A nanobody against an Ezakiella MarR family regulator

The starting design was a 117-residue nanobody (VHH), modelled against a MarR family winged helix-turn-helix transcriptional regulator from Ezakiella. The target sequence may cover just one domain of the protein.

Target: MNEEITKTVVSMHHMIAHIDSKIEVIAKRFGVTLSQYFVLEALHNNGELAVNELQEEILDSNAAISLVIKNLEKHKLISRRLDDEDRRKNLLSLTDFGRDVIERAYPKVLEMYEEELQVYSPEEIQTLKKLIAKYERA

Starting nanobody: QVQLQESGGGLVEAGGSLRLSCLGSGLFSSIGYVGWFRQAPGKEREFVASITIGDGSTNYADSVKGRFTISRDNAKNTVYLQMSSLKPEDTAVYYCAGLYPTDTAVWGQGTQVTVSS

The two are predicted to dock like this:
Amino acid sequence: MNEEITKTVVSMHHMIAHIDSKIEVIAKRFGVTLSQYFVLEALHNNGELAVNELQEEILDSNAAISLVIKNLEKHKLISRRLDDEDRRKNLLSLTDFGRDVIERAYPKVLEMYEEELQVYSPEEIQTLKKLIAKYERA
Amino acid sequence: QVQLQESGGGLVEAGGSLRLSCLGSGLFSSIGYVGWFRQAPGKEREFVASITIGDGSTNYADSVKGRFTISRDNAKNTVYLQMSSLKPEDTAVYYCAGLYPTDTAVWGQGTQVTVSS
């Protein structure tokens, strides 16, 4: 009976949901949804991306990403161009509008991460990183 | 539903000043972010300045820093763009835009600013 494993997985879900709810509060101050924030964040951190690359980078597994992209594009927060090397490939990037939004929101999200994880010592954070990396390598 | 309306544009000589207004109707307090943008003929619309309605924090494009000031009057549902030391390259249609967290953006119809040399 794996009650400890089940409780651990449920606790991880609660932790992530809690962090995401705080990201959403911050994002709303800048007029964007949580899903929009994740797209803007991915483009901010990675630069220009193809749609499939963006899907792999975003943290929201439940997003209807094509609808989120369509709305961001309609509202001029992101733009699209054809790849110079493969014209069937569409590349997405931040506009000046989208860049202003994410550059103001992102530092506040980073500050919130530091506040949320203050319950852990630096040693505990390193242990957590090792455990997560072990799973990602499997 | 919220609507935005720009006013205050006009013809001004280089070195002069104008104040643009972005008047919101409806649920203006639901807007998280208001930005000013401008579009010169044959060019793409570009960012000028922004303000978050809740805390009043601001940002500016490099080309207007020190010359333009964005501000708000929440009691009047209005965002202002004070433009000083105007140059001919500031000539454009100026738009305000508001972002709602409900996946909605609202744009005004634009106001013309023309700076003569």

Nothing was measured in the lab: every structure and outcome here was a computed prediction. Residues are numbered sequentially along each chain, not by an antibody scheme.

The nanobody sat against a largely helical face of the target, using all three CDRs and part of its framework. Its Y33, F37, L99 and W107 gathered around target F97, while its Y33, S50 and N59 formed hydrogen bonds to target D100. CDR2 also bonded to target R104, and CDR3 stretched across target K28, G31, N71 and H75. Each mutant was made from the best design so far, called the template, and compared with it. All swaps were in the nanobody.

Mutant 1. T104G removed the side chain of a CDR3 threonine that only grazed target H75. The modelled interaction got stronger, and this mutant became the template. The glycine was just as peripheral, but nanobody L99 picked up a contact with target F30, while nanobody D103 lost its hydrogen bonds to target Q36 and N71. Glycine allows backbone angles that threonine resists, so the loop may have settled more comfortably, in a way that outweighed those bonds.

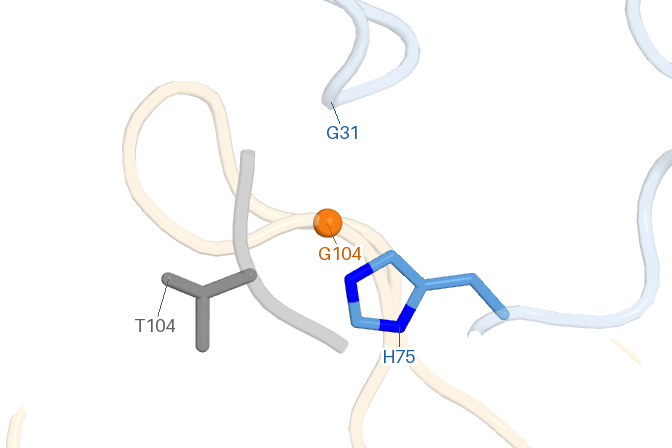
T104G near target G31 and H75, with the old side chain in gray, the new one in orange and target residues in blue. The close-ups each come from a single predicted structure, whose polar contacts are dashed; the text goes by what most predictions agree on, which may be fewer bonds.

Mutant 2. T58I in CDR2 was paired with L99Q in CDR3. T58 had brushed target R104, and L99 had rested against target F30, G31 and F97. Computed binding went down sharply, and both swaps were dropped. No reliable pose emerged, so there were no new contacts to read. A polar amide would plausibly suit the space beside two phenylalanines less well than leucine, but the effects of the two swaps could not be separated.

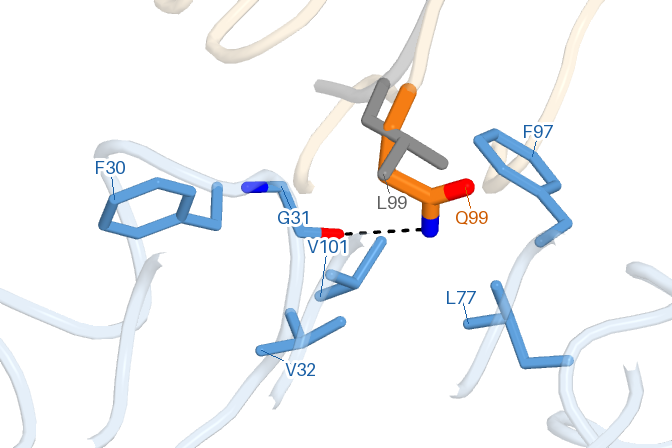
L99Q with target F30, G31, V32, L77, F97 and V101.

Mutant 3. N59Y replaced a CDR2 asparagine that hydrogen-bonded to target D100, and P101N replaced a CDR3 proline lying against target K28 and G31. The pair was predicted to destabilize the complex severely and was not kept. The mutant could not be placed on the target with confidence. Tyrosine may have been too long to reproduce the asparagine's bond, or the loop may have needed the proline's rigidity.

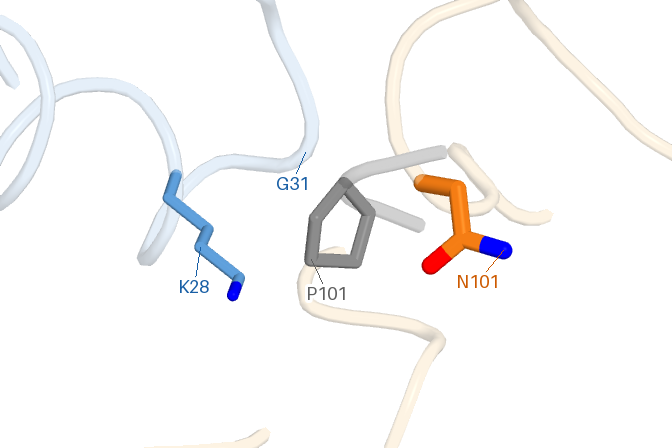
P101N beside target K28 and G31.

Mutant 4. L99Y and Y100W enlarged two adjacent CDR3 residues. The leucine had contacted target F30, G31 and F97, whereas the tyrosine had only skimmed target G31. Predicted affinity decreased greatly, leaving the template unchanged. The binding pose was uncertain. Two bigger aromatics could have crowded the loop against the target, although neither swap was tested alone.

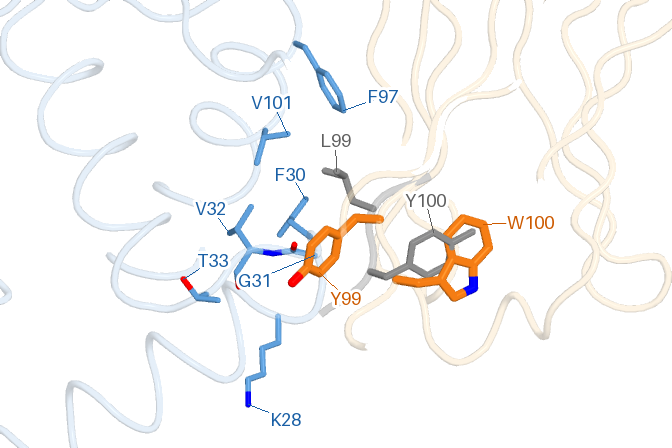
L99Y and Y100W laid onto the template's pose, with target residues including F30, G31, V32 and F97.

Mutant 5. S50R put a long, positive side chain in place of a CDR2 serine that hydrogen-bonded to both D100 and R104 of the target. The modelled interaction got far weaker, and the serine stayed. No trustworthy pose was found. Arginine could in principle pair with target D100, but it probably lacked room, and it would also have brought its charge close to target R104.

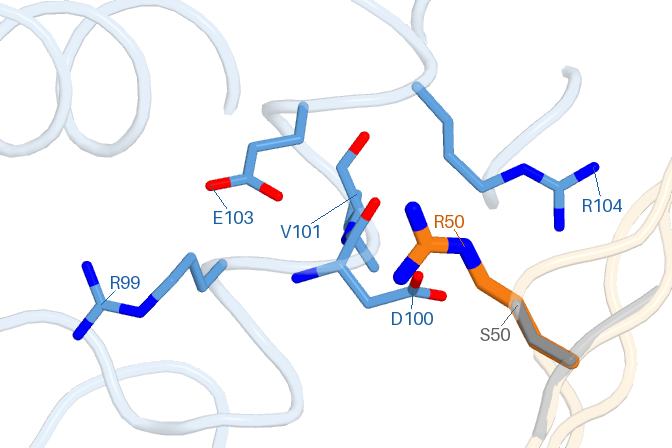
S50R laid onto the template's pose, among target R99, D100, V101, E103 and R104.

Mutant 6. S50D gave the same serine, the partner of target D100 and R104, a short acidic replacement. Computed binding again went down steeply, so the swap was discarded. This complex also had no dependable pose. A serine hydroxyl can both donate and accept hydrogen bonds, whereas a charged aspartate only accepts them and would repel target D100. With both charges faring badly, the site seemed to call for something small and neutral.

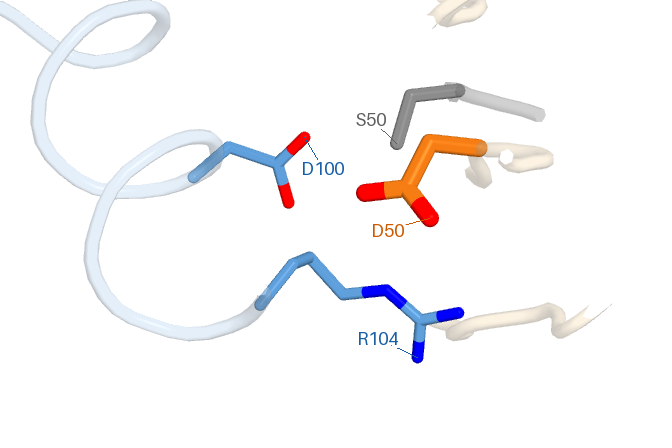
S50D with target D100 and R104.

Mutant 7. D55G in CDR2 and D103L in CDR3 removed two acidic side chains, which had made only glancing contact with target K108 and H75, respectively. Together they were predicted to destabilize the complex greatly, and neither was carried forward. The pose became unreliable. Such faint contacts did not explain the size of the loss, though loop shape or longer-range attraction to the target's basic residues may have been involved.

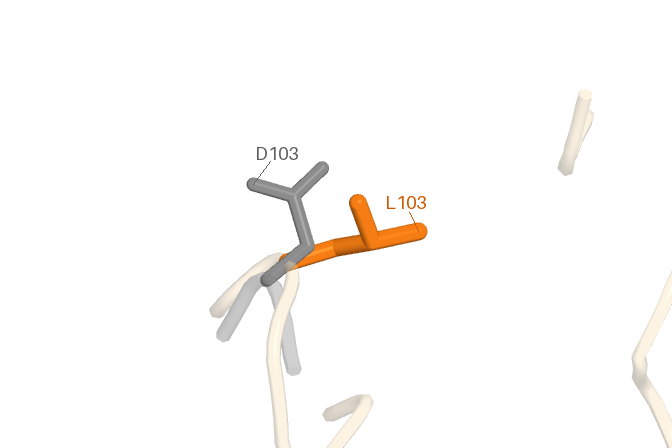
D103L, with no target residue close enough to be drawn.

Mutant 8. Y100S shrank the CDR3 tyrosine that had skimmed target G31. Predicted affinity increased, and the new template carried both T104G and Y100S. The serine itself still made little contact, but its neighbours shifted. Nanobody L99 and P101 both reached target V32, and nanobody A105 reached target F97, while L99 let go of target F30. Removing the ring probably allowed the loop to sit more snugly on the target.

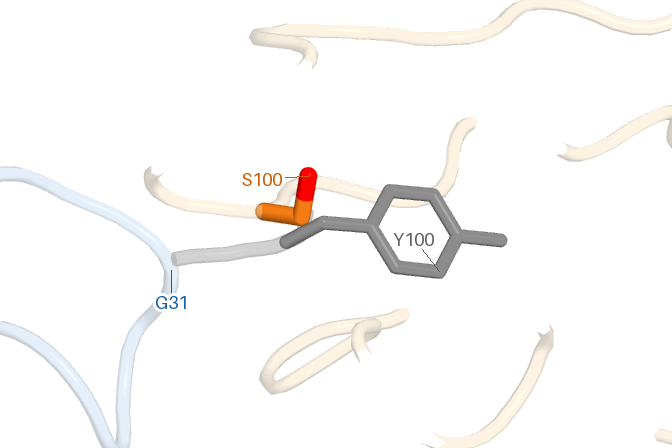
Y100S next to target G31.

Mutant 9. Y33F took the hydroxyl off a CDR1 tyrosine that lay against target F30, F97, D100 and V101 and hydrogen-bonded to D100. Computed binding went down by a wide margin, and the tyrosine was retained. Phenylalanine kept all the packing partners and added target R104, to which nanobody T52 also bonded. However, the bond to target D100 was gone, as were the CDR3 contacts gained in mutant 8. The hydroxyl likely both satisfied the aspartate and helped hold the nanobody in register.

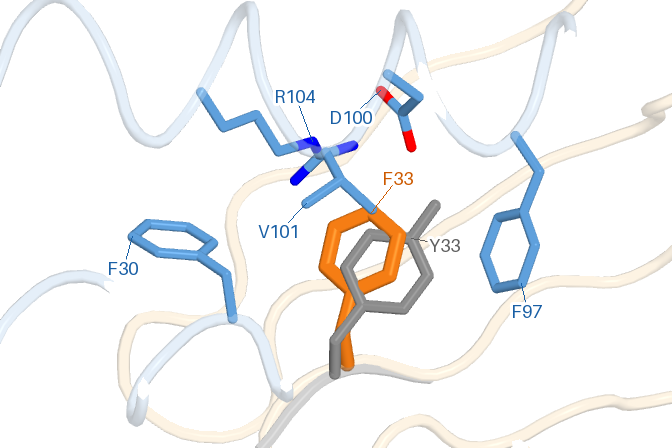
Y33F among target F30, F97, D100, V101 and R104.

Mutant 10. S100L placed a larger, hydrophobic residue at the CDR3 position where serine just reached target G31. The modelled interaction got weaker, and the template kept its serine. Leucine made no more contact than serine had, and nanobody L99 lost its hold on target V32. As with the original tyrosine, bulk here appeared to hinder the neighbouring residue's packing while adding little of its own.

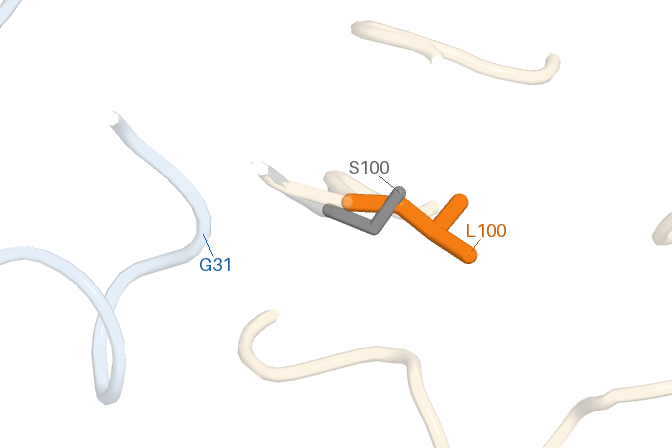
S100L next to target G31.

Mutant 11. S50T added one methyl group to the serine bonded to target D100 and R104. The swap was predicted to destabilize the complex substantially and was set aside. Threonine kept both hydrogen bonds and packed against target F97 and D100, and nanobody Y33 and T52 gained contacts with target R104. Elsewhere, nanobody T52, A97 and L99 lost touch with target F30, F97 and V32, respectively. The methyl may have acted as a wedge, suggesting that even a small increase in size was too much here.

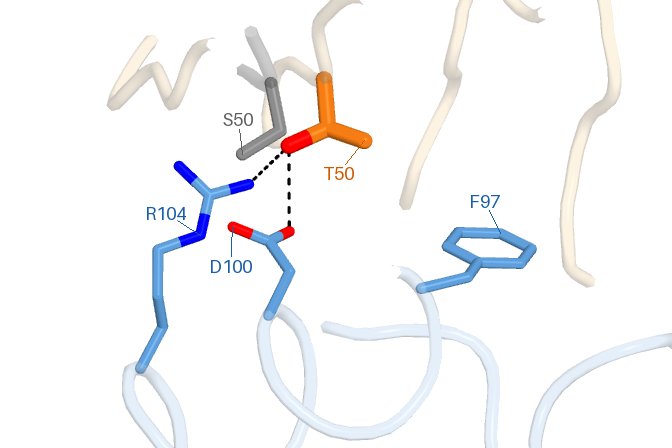
S50T with target F97, D100 and R104.

Mutant 12. D103A and A105L both fell in CDR3. The aspartate had grazed target H75, while the alanine had lain against target H75 and F97 and bonded to H75 through the backbone. Predicted affinity decreased steeply, and both swaps were left behind. A103 made no consistent contact, and L105 kept the packing but lost the backbone bond. Nanobody A97 and W107 came away from target F97, and L99 from target V32. A new salt bridge from nanobody D55 to target K108 and packing of N59 against target D100 did not compensate. Leucine may have pushed its neighbours off the target, though losing the acid could also have mattered.

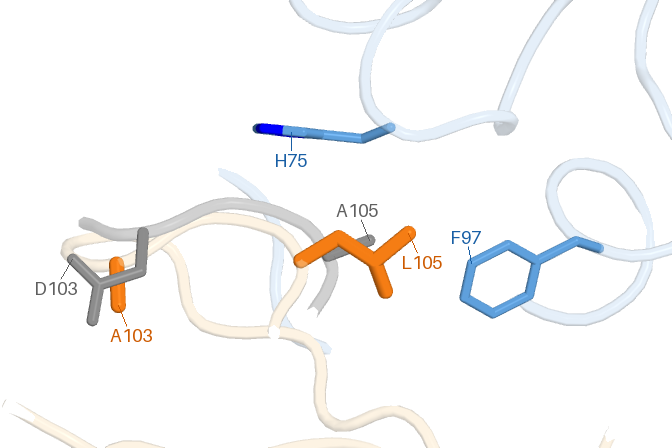
A105L and D103A with target H75 and F97.

Mutant 13. G32A in CDR1 was combined with D103E in CDR3. The glycine had lightly touched target K28, R29 and G31, and the aspartate had lightly touched target H75. The modelled interaction got much stronger, and both swaps joined T104G and Y100S in the template. The alanine now packed against target R29, while the glutamate remained marginal. The added methyl may have filled a small gap and steadied CDR1, and the longer acid preserved the loop's charge. Neither swap could be credited individually.

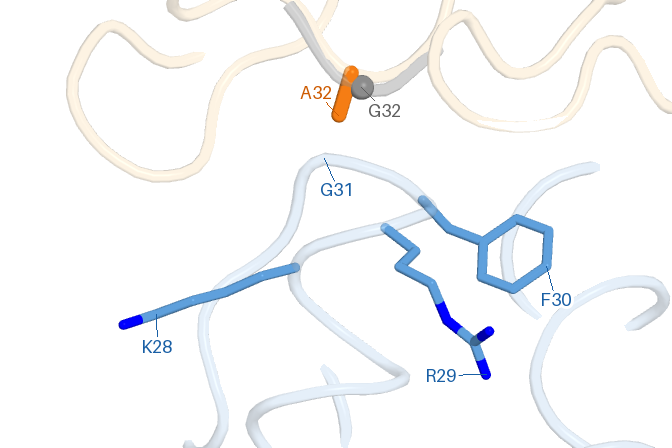
G32A beside target K28, R29, F30 and G31.

Mutant 14. T52E replaced a CDR2 threonine that rested on target F30. Computed binding went down, and the threonine stayed. Glutamate touched both F30 and R29 of the target but formed no salt bridge with the arginine, and nanobody L99 again lost target V32. An unpaired charge beside an aromatic ring was probably a poor trade for threonine's compact fit.

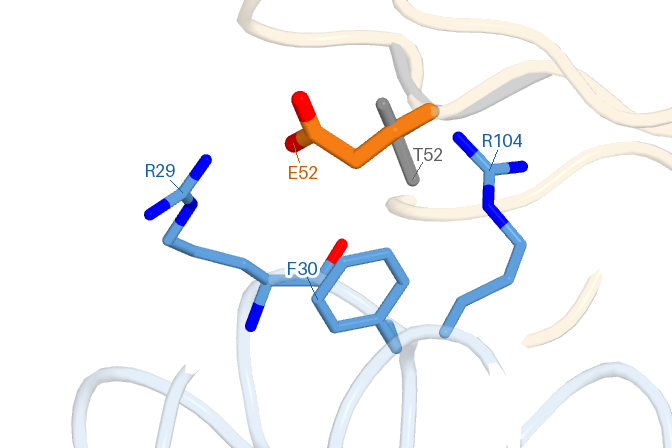
T52E with target R29, F30 and R104.

Mutant 15. S50N offered a neutral amide in place of the hydroxyl that bonded to target D100 and R104. Predicted affinity decreased drastically, and the template was unchanged. No convincing pose was obtained. Asparagine can donate and accept hydrogen bonds too, so its extra size was the likelier problem, consistent with all the other replacements for this serine.

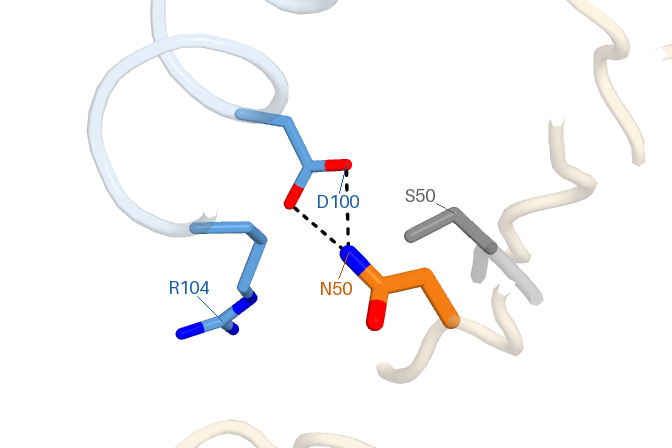
S50N with target D100 and R104.

The best design overall was mutant 13, which carried G32A, Y100S, D103E and T104G. Its predicted affinity was far higher than that of the starting design, and its interface was modelled with confidence.

Final nanobody: QVQLQESGGGLVEAGGSLRLSCLGSGLFSSIAYVGWFRQAPGKEREFVASITIGDGSTNYADSVKGRFTISRDNAKNTVYLQMSSLKPEDTAVYYCAGLSPTEGAVWGQGTQVTVSS

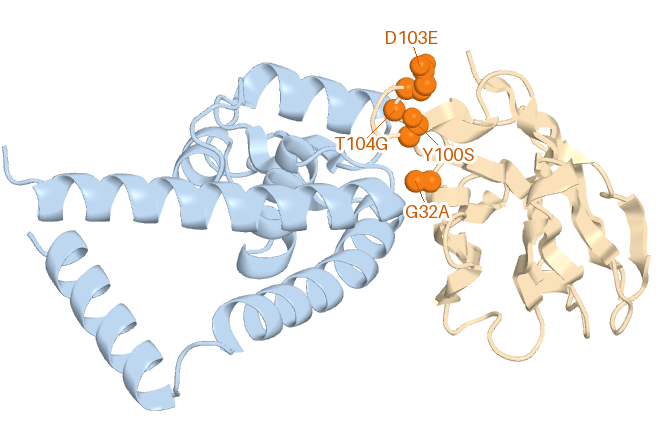
The final complex, with the target in pale blue, the nanobody in pale orange and the side chains that differ from the start as orange spheres.

The predictions favored a binder that surrounded target F97 with aromatic and aliphatic groups, here nanobody Y33, F37, A97, L99, A105 and W107. Beside that patch, target D100 and R104 called for neutral hydrogen-bonding partners, supplied by nanobody Y33, S50, S57 and N59. The clearest preferences were for tyrosine, with its hydroxyl, at nanobody position 33 and for serine at position 50. Nanobody L99 and P101 covered target G31 and V32, and threonine suited position 52 against target F30.

Around this core, the predictions favored small residues: serine at nanobody position 100 and glycine at 104. Alanine at 32 and 105 and an acid at 103 also fitted the pattern, though that evidence came only from paired swaps. The changes to avoid were anything larger than serine at nanobody position 50, loss of the hydroxyl at 33, glutamate at 52 and bulk at 100, especially where a new local contact came at the cost of CDR3's packing on target V32 and F97.